Target, the DUF4258 domain-containing protein from Entotheonella (possibly a single domain of it): MERGMLDYDFIWDEEPGGNVDHIAEHDLTPEDVIYAFHHVERYTTSRSSGLPALIGETPEGDLMFVAYTEIDVTTVYVRTAYRI

Starting nanobody: QVQLQESGGGLVQAGGSLRLSCAAAGRTDSIIIMGWFRQAPGKEREFVGTMRLSSGSTYYADSVKGRFIISRDNAKNTVYLQMNSLKPEDTAVYYCAAVEAIAVGNRRTIYWGQGTQVTVSS

Predicted complex (target, then binder):
């Protein structure tokens, strides 16, 4: 059985100052970040926070860095994301 | 649509214990996860732990595993955070969080309480 990607729920704080606003400062949307989770180049760790992170593709083909917290085994809260 | 109210914060000696409560009101039938985050002065809000309400399964940040225990009162839409073996590093405002069942695609909304201060003296 192939297990190419995890089926996560993604948690978004849509209030002012929430994680949606944070990634919007980098011209990214929740959909862009979800896309990157399905197109991962590699998993890593954020040096600044120690959080799990990944490098994945944007829909446009650029690379994106994403730092996130697993809040349970199937659910993630995205802390930040930006193009690299 | 969901209101969360934390209580139980206060001042406690290192090594002590404290129990926080979070009562949910409003559209509580749409909540699938409840839990706790915390924010220390000058730091970002960090994950503490959650409970998936359907199963009672819990999940904790490494920094609190074995010391903090989440439980609930099924009849009262209330979750608790039992904090044991407290350290000065646990000093923070503790926020209750609730995750809504309604999703658009893979996106779900989180709601926050107002926060309750926990101060652990050395």
């Amino acid at each position: 059985m192939e297990r190419g990607m995890l089926d996560y729920d993604f948690i978004w704080d849509e209030e002012p100052g929430g994680n949606v606003d944070h990634i919007a400062e980098h011209d990214l949307t929740p959909e862009d970040v979800i896309y990157a989770f399905h197109h991962v180049e590699r998993y890593t760790t954020s040096r600044s926070s120690g959080l799990p992170a990944l490098i994945g593709e944007t829909p446009e083909g650029d690379l994106m860095f994403v730092a996130y917290t697993e809040i349970d085994v199937t659910t993630v809260y995205v802390r930040t994301a930006y193009r690299i | 649509q969901v209101q969360l109210q934390e209580s139980g914060g206060g001042l406690v000696q290192a090594g002590g214990s404290l129990r926080l409560s979070c009562a949910a009101a409003g559209r509580t039938d749409s909540i699938i996860i409840m839990g706790w985050f915390r924010q220390a002065p000058g730091k970002e809000r960090e994950f503490v732990g959650t409970m998936r309400l359907s199963s009672g399964s819990t999940y904790y940040a490494d920094s609190v595993k074995g010391r903090f225990i989440i439980s609930r009162d099924n009849a009262k839409n209330t979750v608790y955070l039992q904090m044991n073996s407290l350290k000065p590093e646990d000093t923070a405002v503790y926020y209750c969080a609730a995750v809504e069942a309604i999703a658009v695609g893979n996106r779900r909304t989180i709601y926050w309480g107002q926060g309750t201060q926990v101060t652990v003296s050395s």

The site centers on two stretches of the target, Y8 to E14 and T69 to R79, both largely strand, with helical residues P30, E31 and I34 alongside. The binder's CDR3 pairs backbone to backbone with target F10 and W12, while its CDR1, CDR2 and framework F47 gather around target T69 to T75. Residues are numbered sequentially along each chain, not by an antibody scheme, and every swap is in the binder. All structures and binding effects described here are computed, not measured.

Round 1 tries I33R in CDR1, which underperforms the starting design in silico. The isoleucine rests against target T75, whereas arginine forms a salt bridge with target D72. Hydrogen bonds from binder T50, R52 and Y59 disappear with it. Since binder R52 already pairs with D72, the added arginine probably disturbs a well-fitted patch for little return.

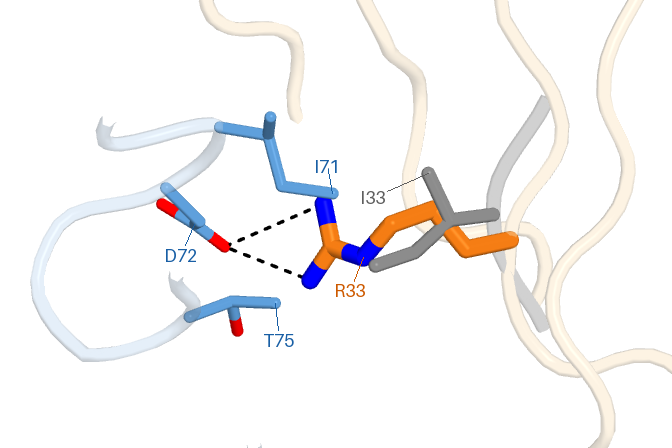
I33R near target I71, D72 and T75, with the old side chain gray, the new one orange and target residues blue. Throughout, dashed lines are the polar contacts of just the one model drawn; only those that persist from model to model count as bonds in the text.

In round 2, R108M in CDR3 outperforms the start in silico and becomes the working design. Methionine gives up the salt bridge to target D9 but still lies against target D9 and I11, with its backbone bonded to F10 and W12. Binder I33 gains contact with target I71, while binder R107 loses target E14 and P30, and binder I110 its backbone bond to W12. A flexible, uncharged chain may cover this strand surface at a lower cost in shed water.

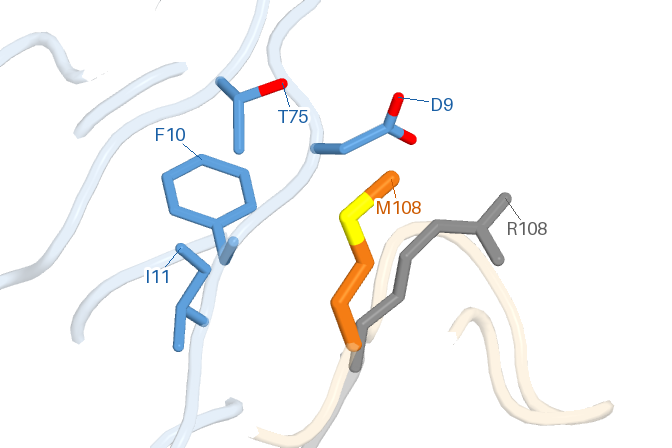
R108M with target D9, F10, I11 and T75.

Round 3 brings N106V+M108R, and the pair underperforms the working design in silico. In CDR3, N106 hydrogen-bonds to target D7 and the backbones of Y8 and F10; valine trades all this for contact with target I34. Arginine recovers its salt bridge to target D9, and binder I33 leaves target I71. Undoing round 2 could explain the decline, so valine's share is unknown.

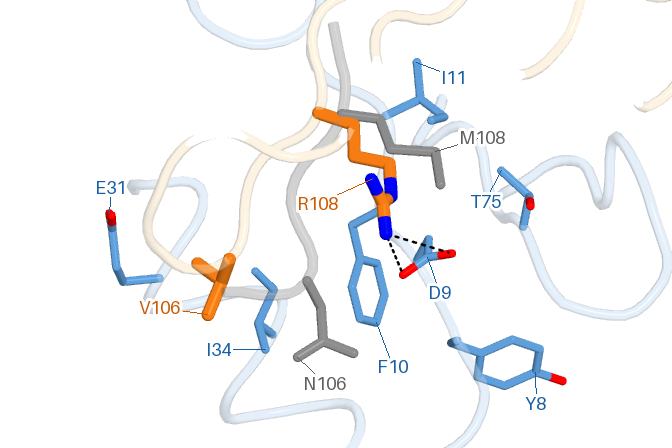
N106V+M108R among target Y8, D9, F10, I11, E31 and I34.

T109I, the CDR3 swap of round 4, leaves computed performance about level. Threonine only grazes target I11 and W12, while isoleucine settles against target E14, and binder I110 regains its backbone bond to W12. These additions bring no clear benefit, and the swap is not kept.

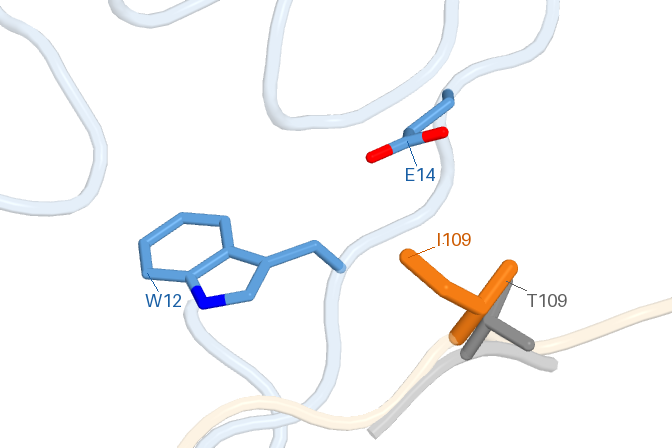
T109I beside target W12 and E14.

With R107Q+M108K in round 5, the binder underperforms in silico. Glutamine gives up arginine's salt bridge to target E31, hydrogen-bonds to target W12 and touches I34. Lysine keeps methionine's contacts, but binder I33 again loses target I71. Returning a charge to 108, here without a salt bridge, is a plausible cost, though the swaps are not separated.

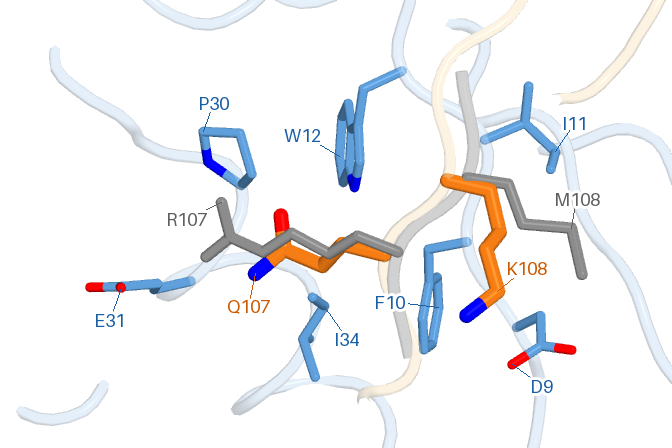
R107Q+M108K with target D9, F10, I11, W12, P30, E31 and I34.

Round 6 tests T50R in CDR2, which underperforms by a wide margin in silico. Threonine sits against target I71 and hydrogen-bonds to its backbone. With arginine, no reliable bound arrangement emerges, so there are no new contacts to read. A long, charged chain likely cannot fit where the small hydroxyl-bearing one does.

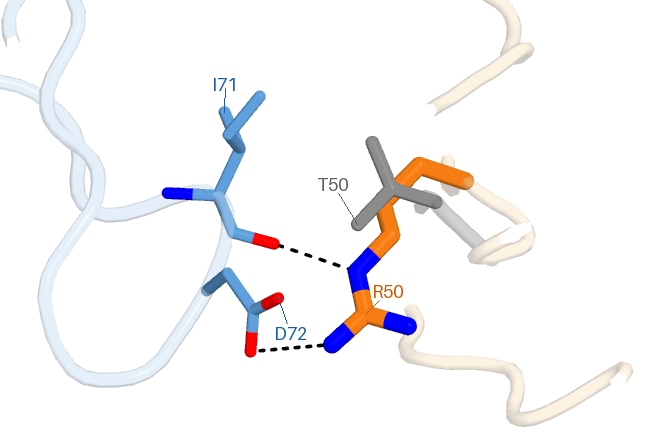
T50R near target I71 and D72.

N106H+R107S performs on a par with the working design in silico in round 7 and is set aside. Histidine retains the backbone pairing with target F10 but drops asparagine's bonds to D7 and Y8. Serine hydrogen-bonds to target W12, replacing arginine's packing and its salt bridge to E31. The lost interactions appear dispensable, unless the swaps offset each other.

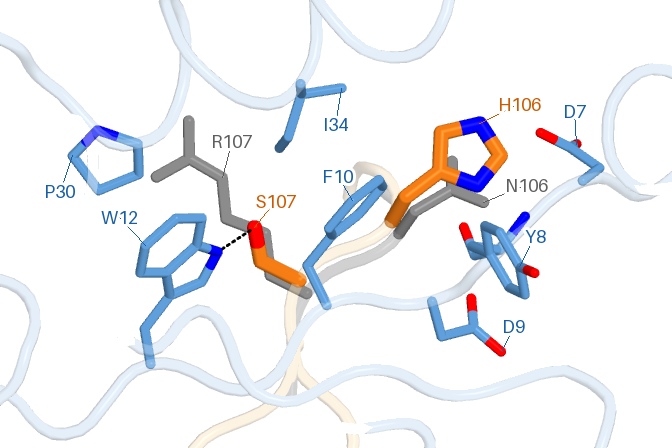
N106H+R107S among target D7, Y8, D9, F10, W12, P30 and I34.

Round 8 combines I33V+T50R and underperforms severely in silico. Binder I33 and T50 both touch target I71 in the working design, but the variant cannot be placed on the target with confidence. T50R did the same alone, so this says little about the shorter valine at 33.

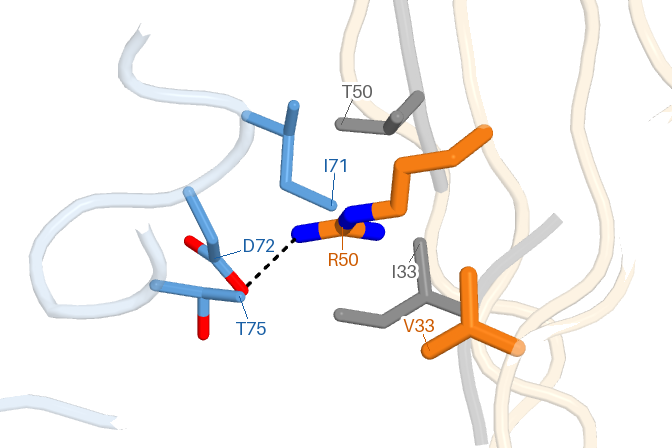
I33V+T50R near target I71, D72 and T75.

For I33S+Y59V, in round 9, the outcome is heavy underperformance in silico. Serine leaves target I71 and T75 and only brushes D72. In CDR2, Y59 spans target E70 to V73 and hydrogen-bonds to E70, whereas valine reaches just I71 and D72. Binder R52 also loses its bonds to target T74 and T75. Shrinking both side chains probably leaves this patch poorly covered, although neither can be singled out.

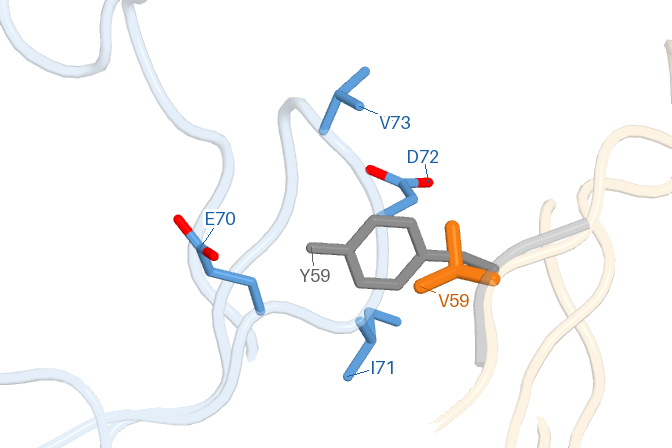
Y59V with target E70, I71, D72 and V73.

Round 10 makes R52H in CDR2, and it underperforms in silico. Arginine forms a salt bridge with target D72 and hydrogen-bonds to T74 and T75; histidine scarcely reaches D72. Binder I33 slips off target T75, and binder Y59 off target V73. Shorter and mostly neutral, histidine seems unable to hold this acidic, hydroxyl-rich turn.

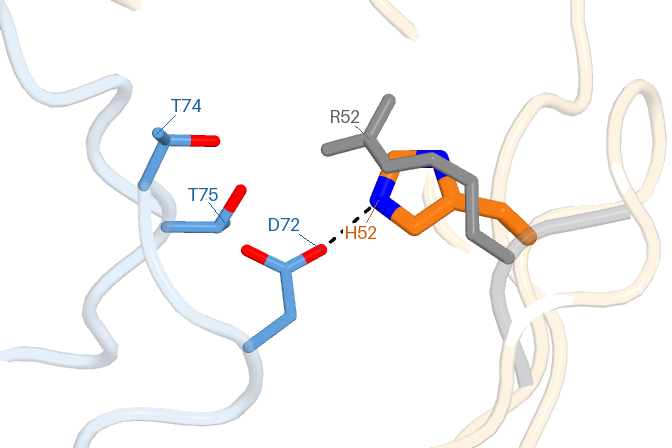
R52H beside target D72, T74 and T75.

R107F in round 11 makes no appreciable difference in silico and is not adopted. The ring lies against target W12, P30 and I34, and arginine's salt bridge to E31 is gone. Nonpolar packing appears to be an even exchange for the charge pair.

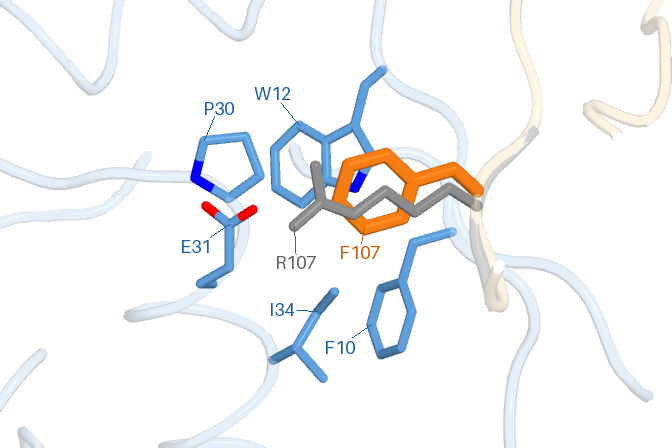
R107F among target F10, W12, P30, E31 and I34.

In round 12, I33L+M108Y underperforms the working design in silico. Leucine keeps target T75 but contacts D72 in place of I71. Tyrosine reproduces methionine's contacts, and binder R107 regains target E14 and P30. The loss at I71 may matter, as may a rigid ring at 108, but the pairing leaves this unresolved.

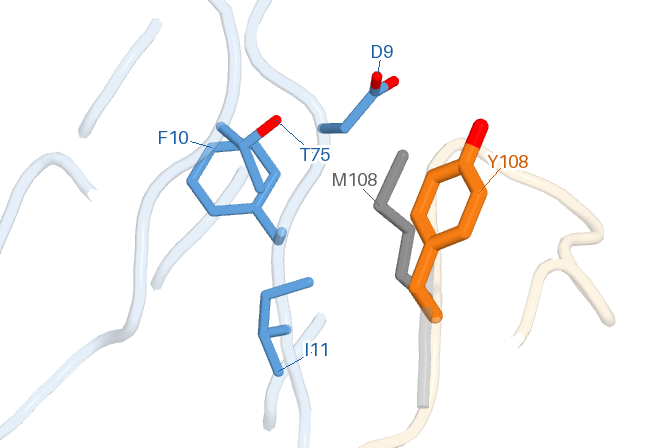
M108Y with target D9, F10, I11 and T75.

Round 13 tries R107L, which roughly matches the working design in silico and is not retained. Leucine makes only glancing contact with target F10, W12 and I34, while binder N106 gains contact with target D9. Giving up arginine's hold on target W12 and E31 costs little, suggesting that 107 contributes modestly.

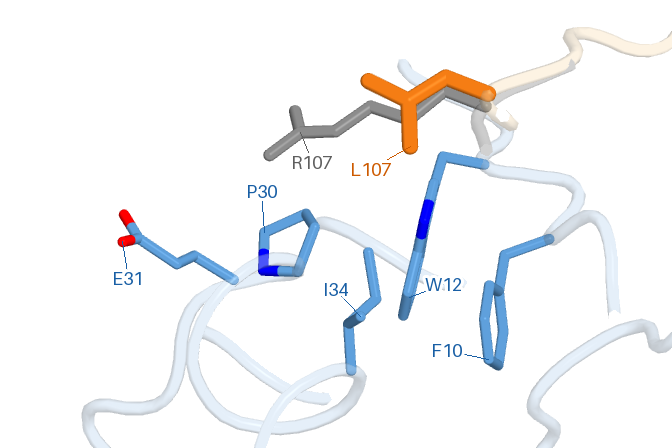
R107L near target F10, W12, P30, E31 and I34.

I31T+R107Y, in round 14, outperforms in silico and takes over as the working design. Position 31 in CDR1 has no consistent target contact with either side chain. Tyrosine lies against target W12, E14 and P30 and swaps the E31 salt bridge for a hydrogen bond to E14. Binder I110 recovers its backbone bond to target W12. A ring with a polar tip plausibly suits this mixed surface, but threonine could be helping indirectly, and neither is tested alone.

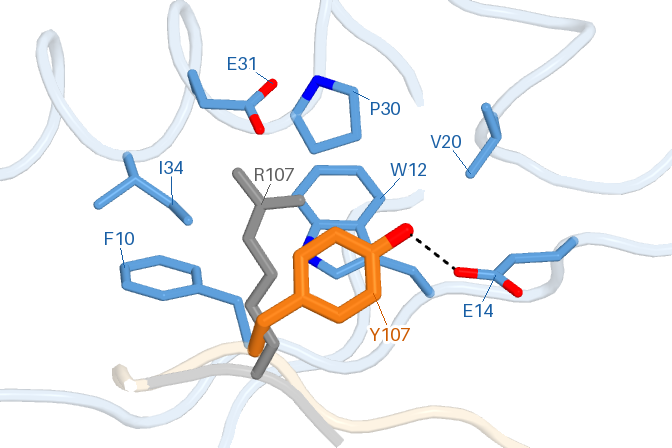
R107Y with target F10, W12, E14, V20, P30, E31 and I34.

Round 15 adds I32A+T109L, which outperforms the working design in silico and replaces it. Neither isoleucine nor alanine at 32 in CDR1 engages the target steadily. Leucine touches target E14, as threonine now does, and binder Y107 stops packing against E14 while keeping its hydrogen bond. The contacts do not explain the gain, and it cannot be assigned to either swap.

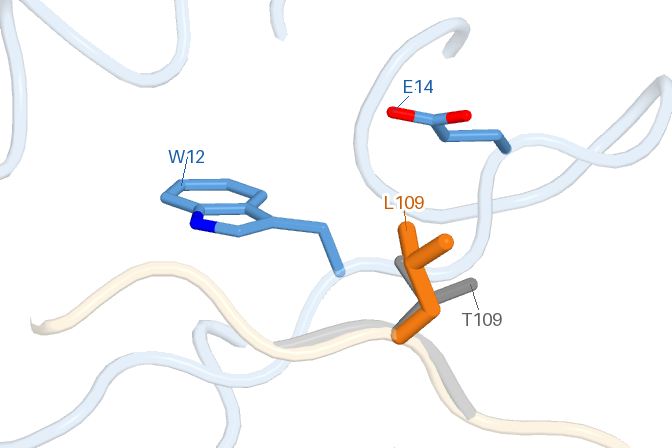
T109L beside target W12 and E14.

Y107Q+M108K underperforms in silico in round 16. Glutamine exchanges tyrosine's contacts with target E14 and P30 for a hydrogen bond to W12 and contact with I34, and binder L109 now touches target W12. Lysine keeps the backbone pairing and gains a salt bridge to target D9, while binder I33 loses target I71. As in round 3, a bridge to D9 does not secure a better prediction.

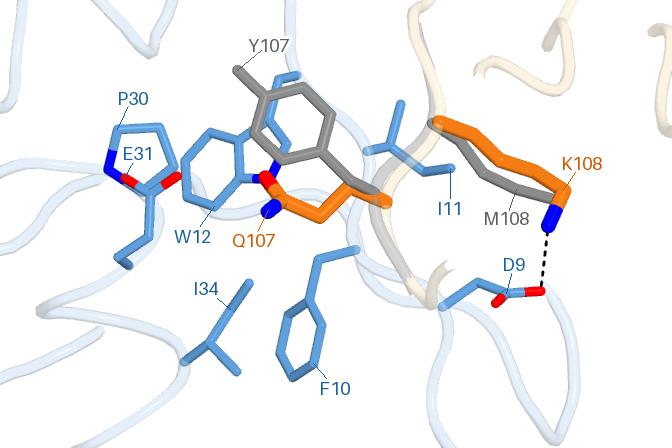
Y107Q+M108K among target D9, F10, I11, W12, P30, E31 and I34.

Round 17 introduces V99Y in CDR3, and it underperforms sharply in silico. Valine touches target I11; tyrosine reaches both I11 and I71, and binder M108 also picks up target I11. The added contacts do not account for the drop. One possibility is that the ring crowds the space between the target's strands and the binder.

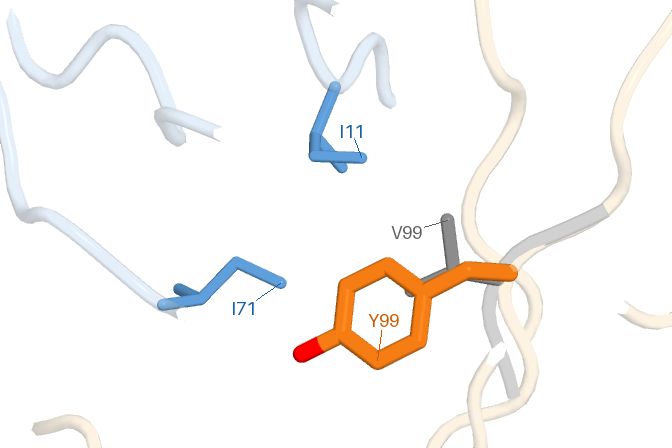
V99Y with target I11 and I71.

In round 18, Y107Q alone is about even in silico, and the working design stays. Glutamine again hydrogen-bonds to target W12 and touches I34 in place of E14 and P30, with binder L109 gaining target W12. Tyrosine's particular contacts therefore look replaceable. The comparison also points to M108K as the liability in round 16, and probably in round 5.

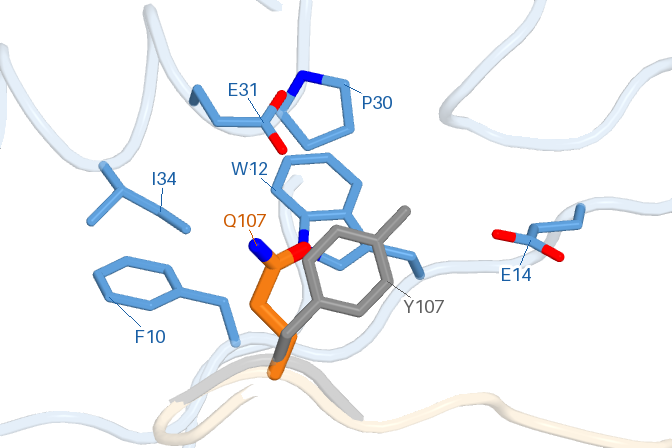
Y107Q among target F10, W12, E14, P30, E31 and I34.

The best design overall comes from round 15 and carries I31T+I32A+R107Y+R108M+T109L. It far outperforms the start in silico, and its interface is predicted with confidence.

Final nanobody: QVQLQESGGGLVQAGGSLRLSCAAAGRTDSTAIMGWFRQAPGKEREFVGTMRLSSGSTYYADSVKGRFIISRDNAKNTVYLQMNSLKPEDTAVYYCAAVEAIAVGNYMLIYWGQGTQVTVSS

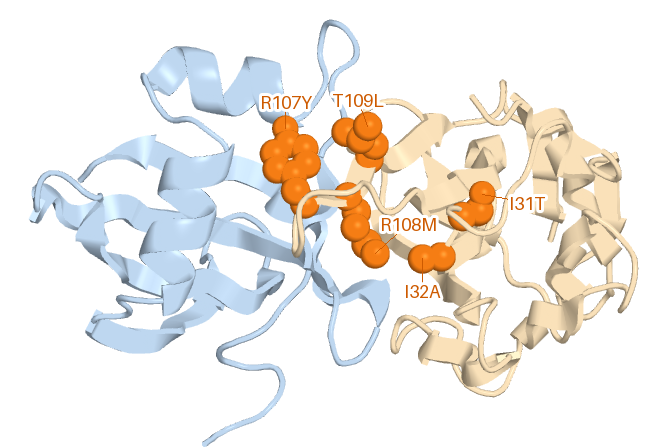
The whole final complex, with the target pale blue, the binder pale orange and side chains that differ from the start as orange spheres.

The predictions favor a binder that preserves the fit around target E70 to T75. That means a small hydroxyl-bearing T50 at target I71 and a long, positive R52 at target D72 and T75. Nonpolar I33 and aromatic Y59 are also worth keeping, though Y59 is changed only in a pair. Binder F47 against target T69 and I71, E44 and R45 at target R79, and W112 at target D13 complete the modelled interface but are never varied.

Along target D9 to D13, the predictions favor CDR3 backbone pairing through binder 106, 108 and 110, with compact valine at 99 and flexible, uncharged methionine at 108. Position 107 accepts aromatic, aliphatic and polar side chains. T31 with Y107, and A32 with L109, are supported as pairs. The swaps to avoid are arginine at 33 or 50, histidine at 52, tyrosine at 99, a positive charge at 108, and shrinking 33 and 59 together. Although the site is acidic, no round that adds a positive charge improves predicted binding.